# A minibinder at the tryptophan loop of an eL8-family protein

A tryptophan, with its broad double ring and single hydrogen-bond donor, sits in a loop near the N-terminus of the target, a ribosomal protein eL8/eL30/eS12/Gadd45 domain-containing protein from the TACK group of archaea. The sequence used may be just one domain of it. Facing the site is a helical binder of 73 residues. All structures and outcomes here are computer predictions, and none is a measurement.

Target sequence: MYIWRWVNITDIKKIESNLPIIYKTGKVLIGFNNVKWALSNEQDKIKAILLARNIPEEHEEEIMKLVKSINREIPVIKLTKTNIEIGDLCGRPHSISTLVIYDIGSAPISEDIFYG

Starting binder: MSEEMKEKLRHFADQLREDPELRRLVREDPEEVRRIMRDVFGFKVRNEADMREYYDFLRDEGVDPEIARLLFQ

The two are predicted to dock like this:
Amino acid sequence: MYIWRWVNITDIKKIESNLPIIYKTGKVLIGFNNVKWALSNEQDKIKAILLARNIPEEHEEEIMKLVKSINREIPVIKLTKTNIEIGDLCGRPHSISTLVIYDIGSAPISEDIFYG
Amino acid sequence: MSEEMKEKLRHFADQLREDPELRRLVREDPEEVRRIMRDVFGFKVRNEADMREYYDFLRDEGVDPEIARLLFQ
């Protein structure tokens, strides 16, 4: 069951500043189709889903429909960064519009941050 | 303004009162904070009436007048 929660702007920025470490040391799956697959097949392992500021509305709607159909709370956080900026944060040469986090790795944050 | 939007703006007002880092971001780059509010949280400003409504809401929630003016003046 999806429950909407406010995540403060400064917490979103803290997630963003830690995204390089999360991507490098944690367990992350990137890309719209891969995130949809994770929601259908590995929903119990998901800690959070991150969306780019400029994710296409249709893609956001599809992801939210899947999240709402699941019998547990999965945090979905829309970031302040565009898909190009998220790619840069992850050290990738391509844009990243969506990603799923399974494990934050060595990032010095609490997973509670995803819950606001 | 919808009840959902009022709840979001109340949370934003709470953060503006409680988080000096957010206040610093508003003072340094209010246009960027407005853009985030629009794009991330769905606060659409269609006209001057929307600007006044958001300003009045923040002031009613106790947000510093300087901060509220930077965002919605």
């Amino acid at each position: 069951m999806y429950i909407w929660r406010w995540v403060n702007i400064t917490d979103i920025k803290k997630i963003e500043s830690n995204l390089p470490i999360i991507y490098k040391t944690g367990k992350v799956l990137i890309g719209f189709n891969n995130v949809k697959w994770a929601l259908s097949n590995e929903q119990d392992k998901i800690k959070a889903i991150l969306l780019a500021r400029n994710i296409p509305e249709e893609h956001e709607e599809e992801i939210m429909k899947l999240v709402k159909s699941i019998n547990r709370e999965i945090p979905v956080i829309k970031l302040t960064k565009t898909n190009i900026e998220i790619g840069d944060l992850c050290g990738r040469p391509h844009s990243i519009s969506t990603l799923v986090i399974y494990d934050i790795g060595s990032a010095p944050i609490s997973e509670d941050i995803f819950y606001g | 303004m919808s009840e959902e939007m009022k709840e979001k703006l109340r949370h934003f007002a709470d953060q503006l009162r409680e988080d000096p880092e957010l206040r610093r971001l508003v003072r340094e780059d209010p246009e960027e904070v407005r853009r985030i509010m629009r794009d991330v949280f769905g606060f659409k400003v269609r006209n001057e009436a929307d600007m006044r409504e958001y300003y009045d809401f923040l002031r009613d929630e106790g947000v510093d007048p300087e901060i509220a003016r930077l965002l919605f003046q």

Each mutant carries one or two substitutions in the binder and is compared with the incumbent, the best design up to that point. Target residues are always identified as such, and all others belong to the binder.

## The first helix and the scaffold

What happens with leucine in place of Lys8 and glycine in place of His11, both in the first helix?

The mutant is predicted to bind more tightly and becomes the incumbent. Both original residues rested against the target's Trp4 and Trp6. Leu8 keeps only the Trp6 contact, and Gly11 hydrogen-bonds to that tryptophan through its backbone. Gln15 gains a hydrogen bond to it too, and both Gln15 and Met37 now lie against it. A greasy leucine and the room left by glycine may help the ring settle, though the credit cannot be divided between them.

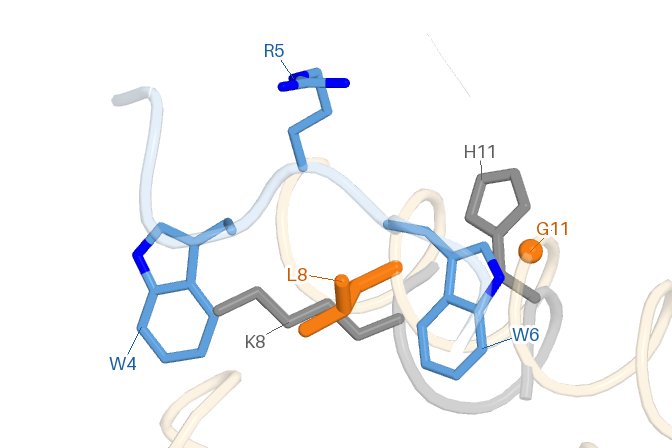
Leucine in place of Lys8 and glycine in place of His11 near the target's Trp4, Arg5 and Trp6, with old side chains gray, new ones orange and target residues blue. In every panel, a dashed line is a polar contact in that particular model; the discussion ignores those that don't recur across predictions.

How does the fourth helix take tryptophan in place of Tyr54?

Computed binding is essentially unchanged, so the incumbent stays. Neither aromatic residue makes lasting contact with the target, and the larger ring presumably has nothing new to reach.

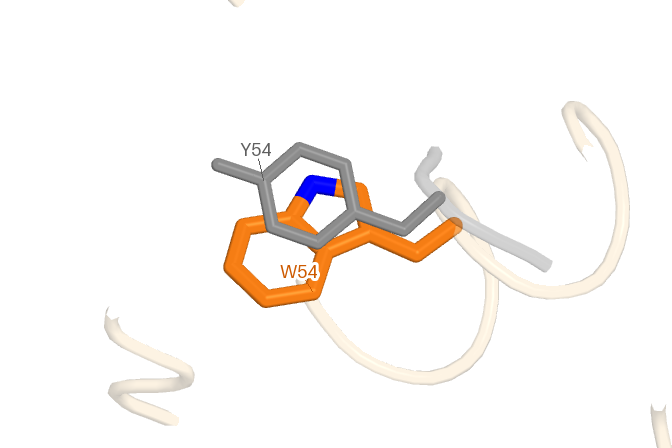
Tryptophan in place of Tyr54, with no target residue near enough to draw.

What does leucine in place of Phe12 do in the first helix?

This mutant is expected to be a weaker binder and is set aside. Leu12 still touches the target's Trp6, as phenylalanine did, but Gln15 and Met37 no longer lie against that ring. Farther off, Glu32 loses a salt bridge to the target's Arg53, while Arg35 moves against that arginine. The flat, larger phenylalanine probably supports the whole cluster around the tryptophan better than leucine can.

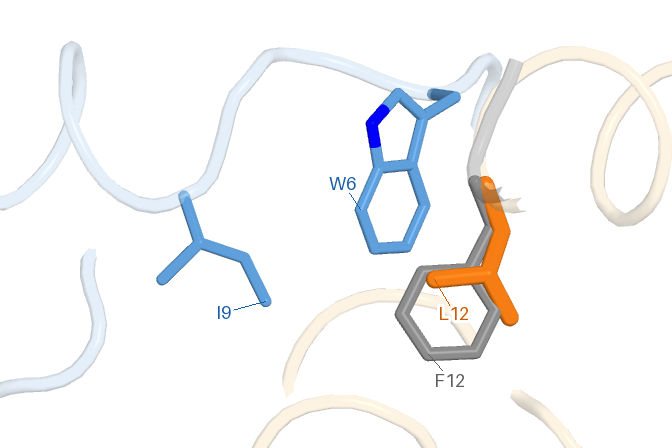
Leucine in place of Phe12, beside the target's Trp6 and Ile9.

## In and around the third helix

What follows from glutamine in place of Asp39, in the third helix, and tryptophan in place of Gly42, in the loop after it?

Computed binding goes down sharply, and the incumbent stands. Asp39 lay against the target's Arg53, formed a salt bridge with it and made a backbone hydrogen bond to the target's Lys78. Gly42 had no stable contact. The mutant cannot be placed reliably, so its contacts are unknown. Glutamine lacks the charge for a salt bridge, and tryptophan may strain a turn suited to glycine. Either could be responsible.

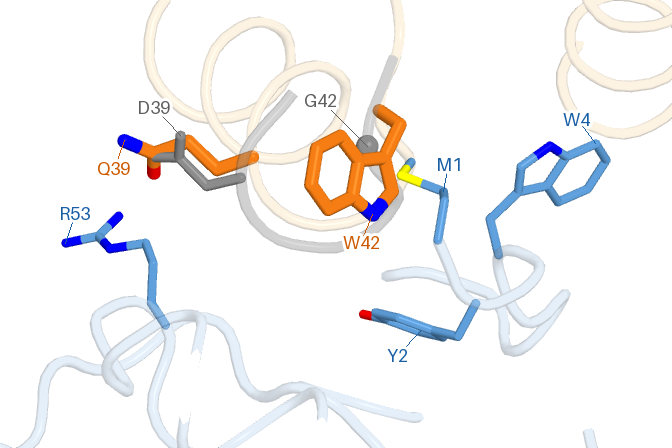
Glutamine in place of Asp39 and tryptophan in place of Gly42, with the target's Met1, Tyr2, Trp4 and Arg53.

How does the binder fare with tyrosine in place of both Leu8 and Phe41?

It is predicted to bind far more weakly, and neither substitution is kept. Leu8 touched the target's Trp6, while Phe41, in the third helix, met the target's Trp6, Val7 and Ile9. No dependable arrangement emerges for the mutant. Extra bulk at position 8 or a hydroxyl buried among nonpolar groups at 41 might explain the loss.

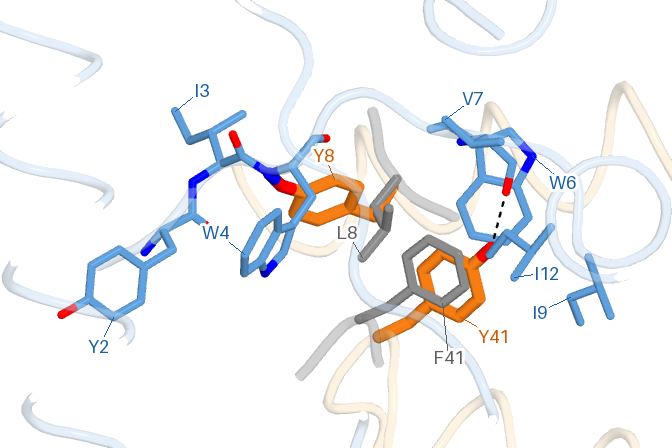
Tyrosine in place of Leu8 and Phe41, shown with target residues including Trp4, Trp6, Val7 and Ile9.

And with leucine in place of Ile36 and methionine in place of Phe41?

The result is expected to be a much weaker binder, and it is dropped. Ile36 fitted against the target's Ile9 and Thr80, next to the patch covered by Phe41. The mutant's position on the target is uncertain. Both replacements are hydrophobic, which suggests that shape matters as well as greasiness at one or both positions.

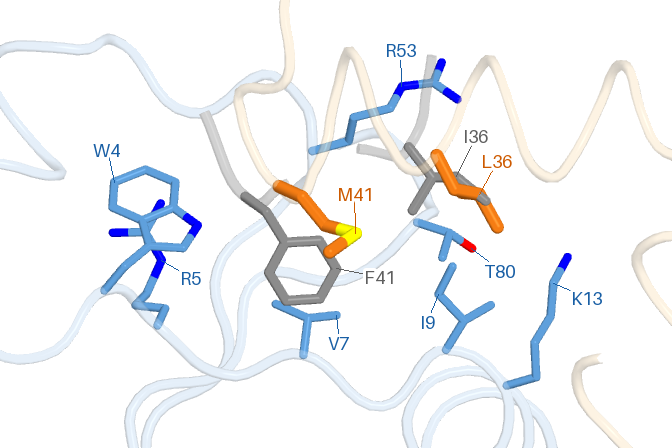
Leucine in place of Ile36 and methionine in place of Phe41, with target residues including Val7, Ile9 and Thr80.

What is the effect of arginine in place of Val33, also in the third helix?

Computed binding falls steeply, leaving the incumbent as it is. Val33 only grazed the target's Ile9, and the mutant has no reliable placement. So small a contact hardly explains the loss. A long, charged side chain may disturb the binder's own packing or crowd the nonpolar patch.

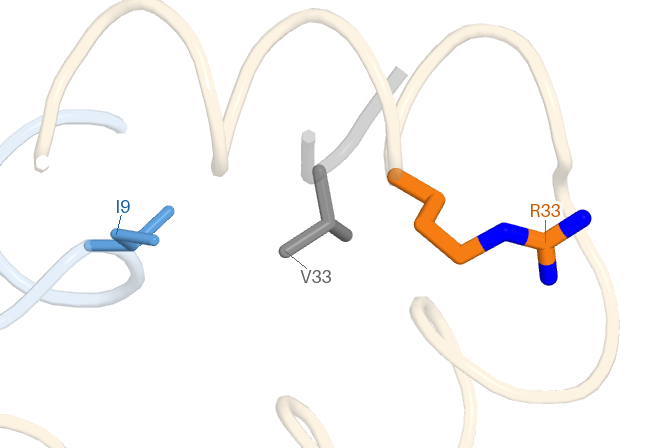
Arginine in place of Val33 near the target's Ile9, with the mutant laid onto the earlier design's pose.

What about arginine in place of Val40, near the end of that helix?

The mutant is predicted to bind much more weakly and is not carried forward. Val40 nestled against the target's Lys78 and Thr80, whereas no trustworthy complex is found with arginine. It is probably too long for that space, and its positive charge would lie near the lysine's.

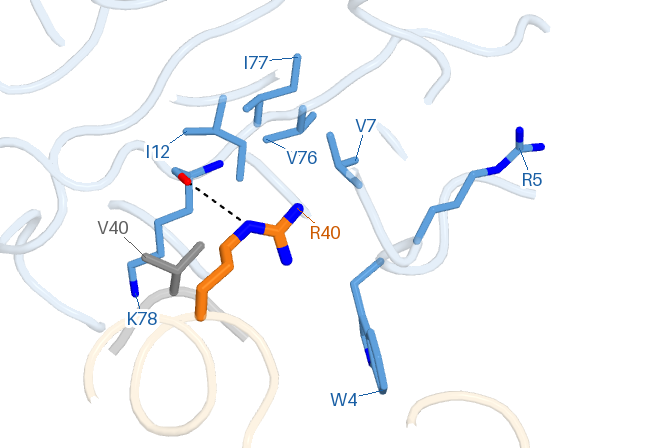
Arginine in place of Val40, with target residues including Val7, Ile12 and Lys78.

What comes of methionine in place of Arg35, midway along the helix?

Computed binding goes up, and this mutant is the new incumbent. Arg35 held its positive charge close to that of the target's Arg53. Met35 lies against that arginine instead, plausibly trading repulsion for nonpolar contact. Elsewhere, Glu32 switches its salt bridge from the target's Arg53 to the target's Lys13. Glu4 and Met5 reach the target's Ile3, and Phe41 lets go of the target's Val7.

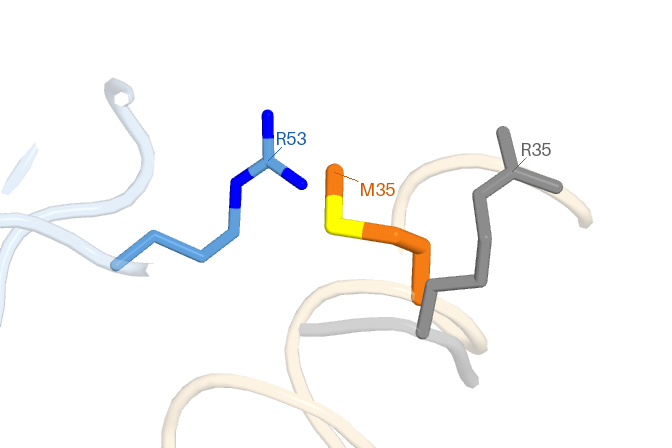
Methionine in place of Arg35, beside the target's Arg53.

## The nonpolar patch, its rim and the loops

How does the first helix respond to glutamate in place of Leu8?

The mutant is expected to be a far weaker binder and is discarded. Leu8 lay against the target's Ile3 and Trp6, but Glu8 has no lasting partner. Gly11 loses its hydrogen bond to the target's Trp6, Gln15 loses one to the backbone of the target's Ile9, and Met5 leaves the target's Ile3. New contacts from Leu22, Val40 and Phe41 do not make up for this. A carboxylate likely prefers water to this nonpolar surface.

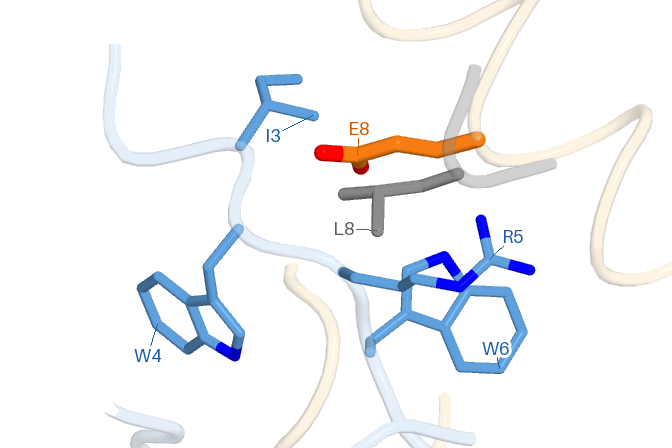
Glutamate in place of Leu8, with the target's Ile3, Trp4, Arg5 and Trp6.

What results from glycine in place of Leu22, in the second helix, and serine in place of Glu32, in the third?

Computed binding drops a long way, so the incumbent holds. Leu22 covered the target's Ile9, and Glu32 paired with the target's Lys13. The mutant cannot be positioned with confidence. Glycine removes a hydrophobic side chain and can loosen a helix, while serine removes a charge, and their effects cannot be separated here.

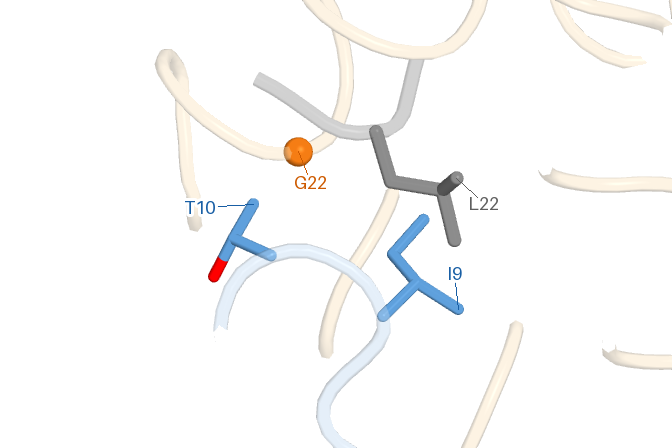
Glycine in place of Leu22, near the target's Ile9 and Thr10.

What does alanine in place of Val63 do in a loop of the binder?

The mutant is predicted to bind more tightly and takes over as incumbent. Neither residue steadily touches the target. Glu4 and Met5 even lose their contacts with the target's Ile3, and Gly11 its hydrogen bond to the target's Trp6. The contacts do not explain this gain.

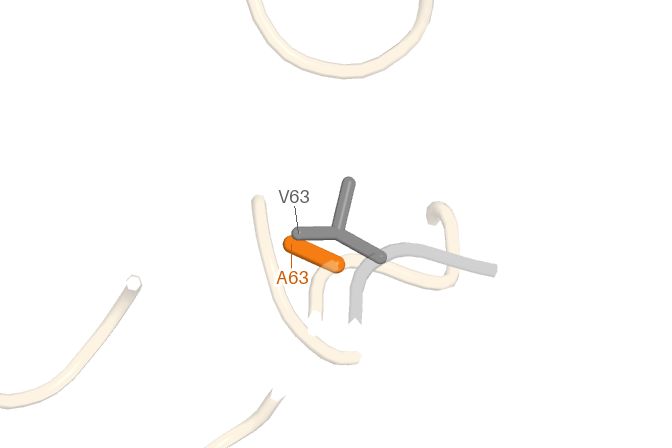
Alanine in place of Val63, with no target residue within drawing range.

How do tyrosine in place of Glu32 and histidine in place of Ile36 affect the third helix?

They give what is expected to be a much weaker binder, which is not kept. Glu32 had its salt bridge to the target's Lys13, and Ile36 sat against the target's Ile9 and Thr80. The mutant's placement is unresolved. The lost charge pair, a polar ring on a nonpolar surface, or both may be at fault.

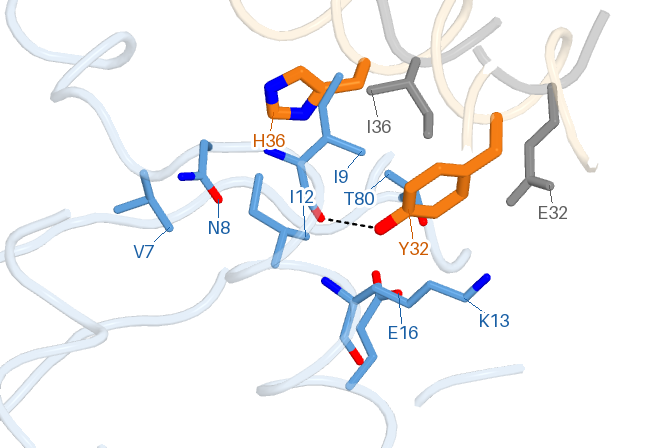
Tyrosine in place of Glu32 and histidine in place of Ile36, with target residues including Ile9, Lys13 and Thr80.

What happens with methionine in place of Phe43, in the loop after that helix?

Computed binding stays about level, and the incumbent remains. Neither side chain has a stable target contact. Gly11 and Asp39 regain backbone hydrogen bonds to the target's Trp6 and Lys78, respectively, while Gln15 trades its hydrogen bond to that tryptophan for simple packing. These shifts appear to matter little overall.

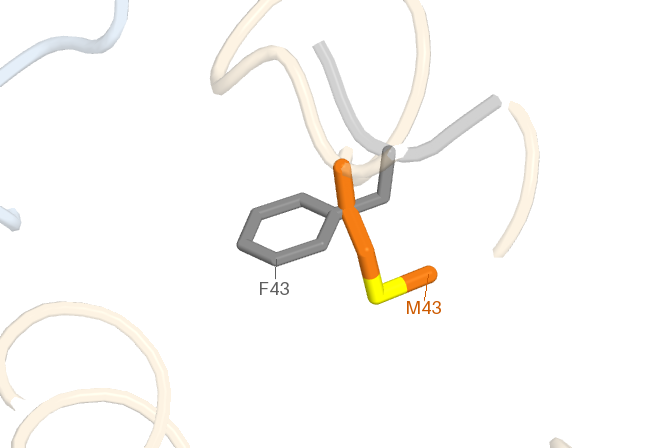
Methionine in place of Phe43, with no target residue close enough to show.

What about methionine in place of Leu25, in the second helix, and glutamate in place of Asp39?

This mutant is predicted to bind far more weakly and is passed over. Leu25 leaned on the target's Lys13, whereas Met25 meets the target's Ile9. Glu39 still touches the target's Arg53 but lacks aspartate's salt bridge. Its extra carbon may misplace the charge, though the shift at position 25 could matter just as much.

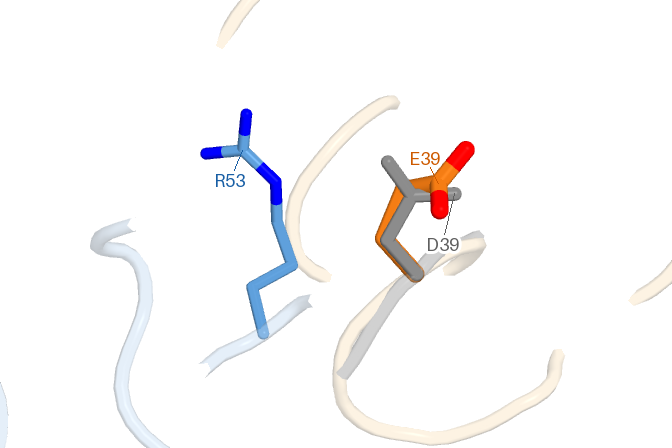
Glutamate in place of Asp39, beside the target's Arg53.

What is the effect of methionine in place of both Gly11 and Leu22?

Computed binding goes down markedly, and the incumbent is retained. Gly11 only brushed the target's Trp6, while Met11 presses against it and Gln15 loses its hydrogen bond to that residue. Met22 keeps leucine's contact with the target's Ile9 and adds the target's Thr10. A side chain at 11 may displace the tryptophan, which would fit the bond's absence with His11, but Met22 could share the blame.

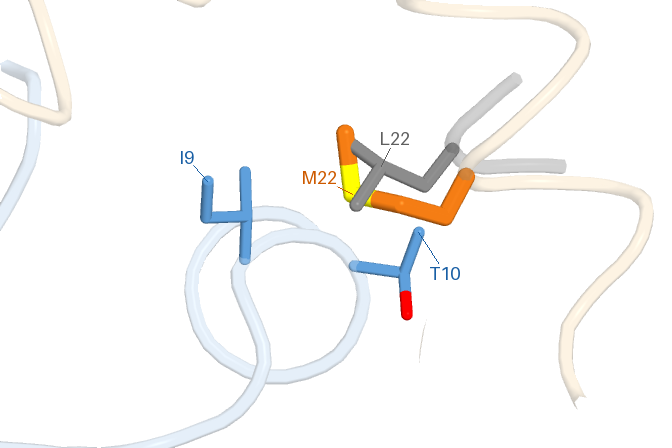
Methionine in place of Leu22, with the target's Ile9 and Thr10.

## The whole interface

The best design has leucine in place of Lys8, glycine in place of His11, methionine in place of Arg35 and alanine in place of Val63. It is predicted to bind far more tightly than the starting binder, with a confidently modelled interface.

Its sequence: MSEEMKELLRGFADQLREDPELRRLVREDPEEVRMIMRDVFGFKVRNEADMREYYDFLRDEGADPEIARLLFQ

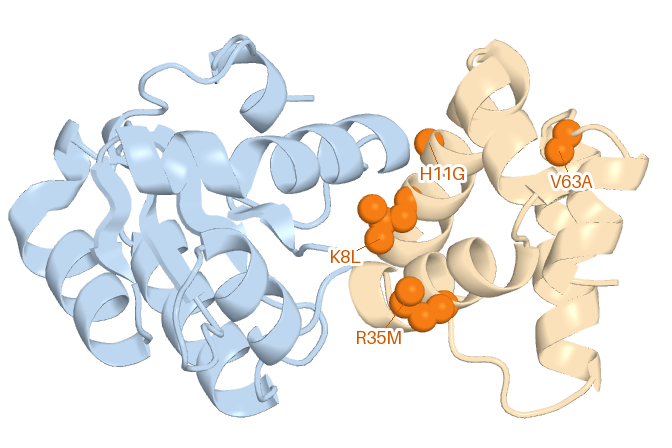
The whole final complex, with the target pale blue, the binder pale orange and side chains that differ from the start as orange spheres.

The predictions favor a nonpolar cradle for the target's Trp6, made of Leu8, the aromatic Phe12 and Phe41, and Met37. Glycine at 11 appears to leave room for Gln15 to hydrogen-bond to the ring. Leu22 and Ile36 cover the target's Ile9, and compact Val40 fits against the target's Lys78 and Thr80.

Around the rim, the modelled interface pairs Asp39 and neutral Met35 with the target's Arg53, Glu32 with the target's Lys13, and Gln15 and Asp19 with the target's Thr10. Ala63 is favored for reasons that remain unclear.

The predictions argue against arginine at 33, 35 or 40, glutamate at 8 and leucine at 12. They also discourage altering positions 22, 25, 32, 36, 39 and 41 or refilling 11, though that evidence comes only from paired substitutions.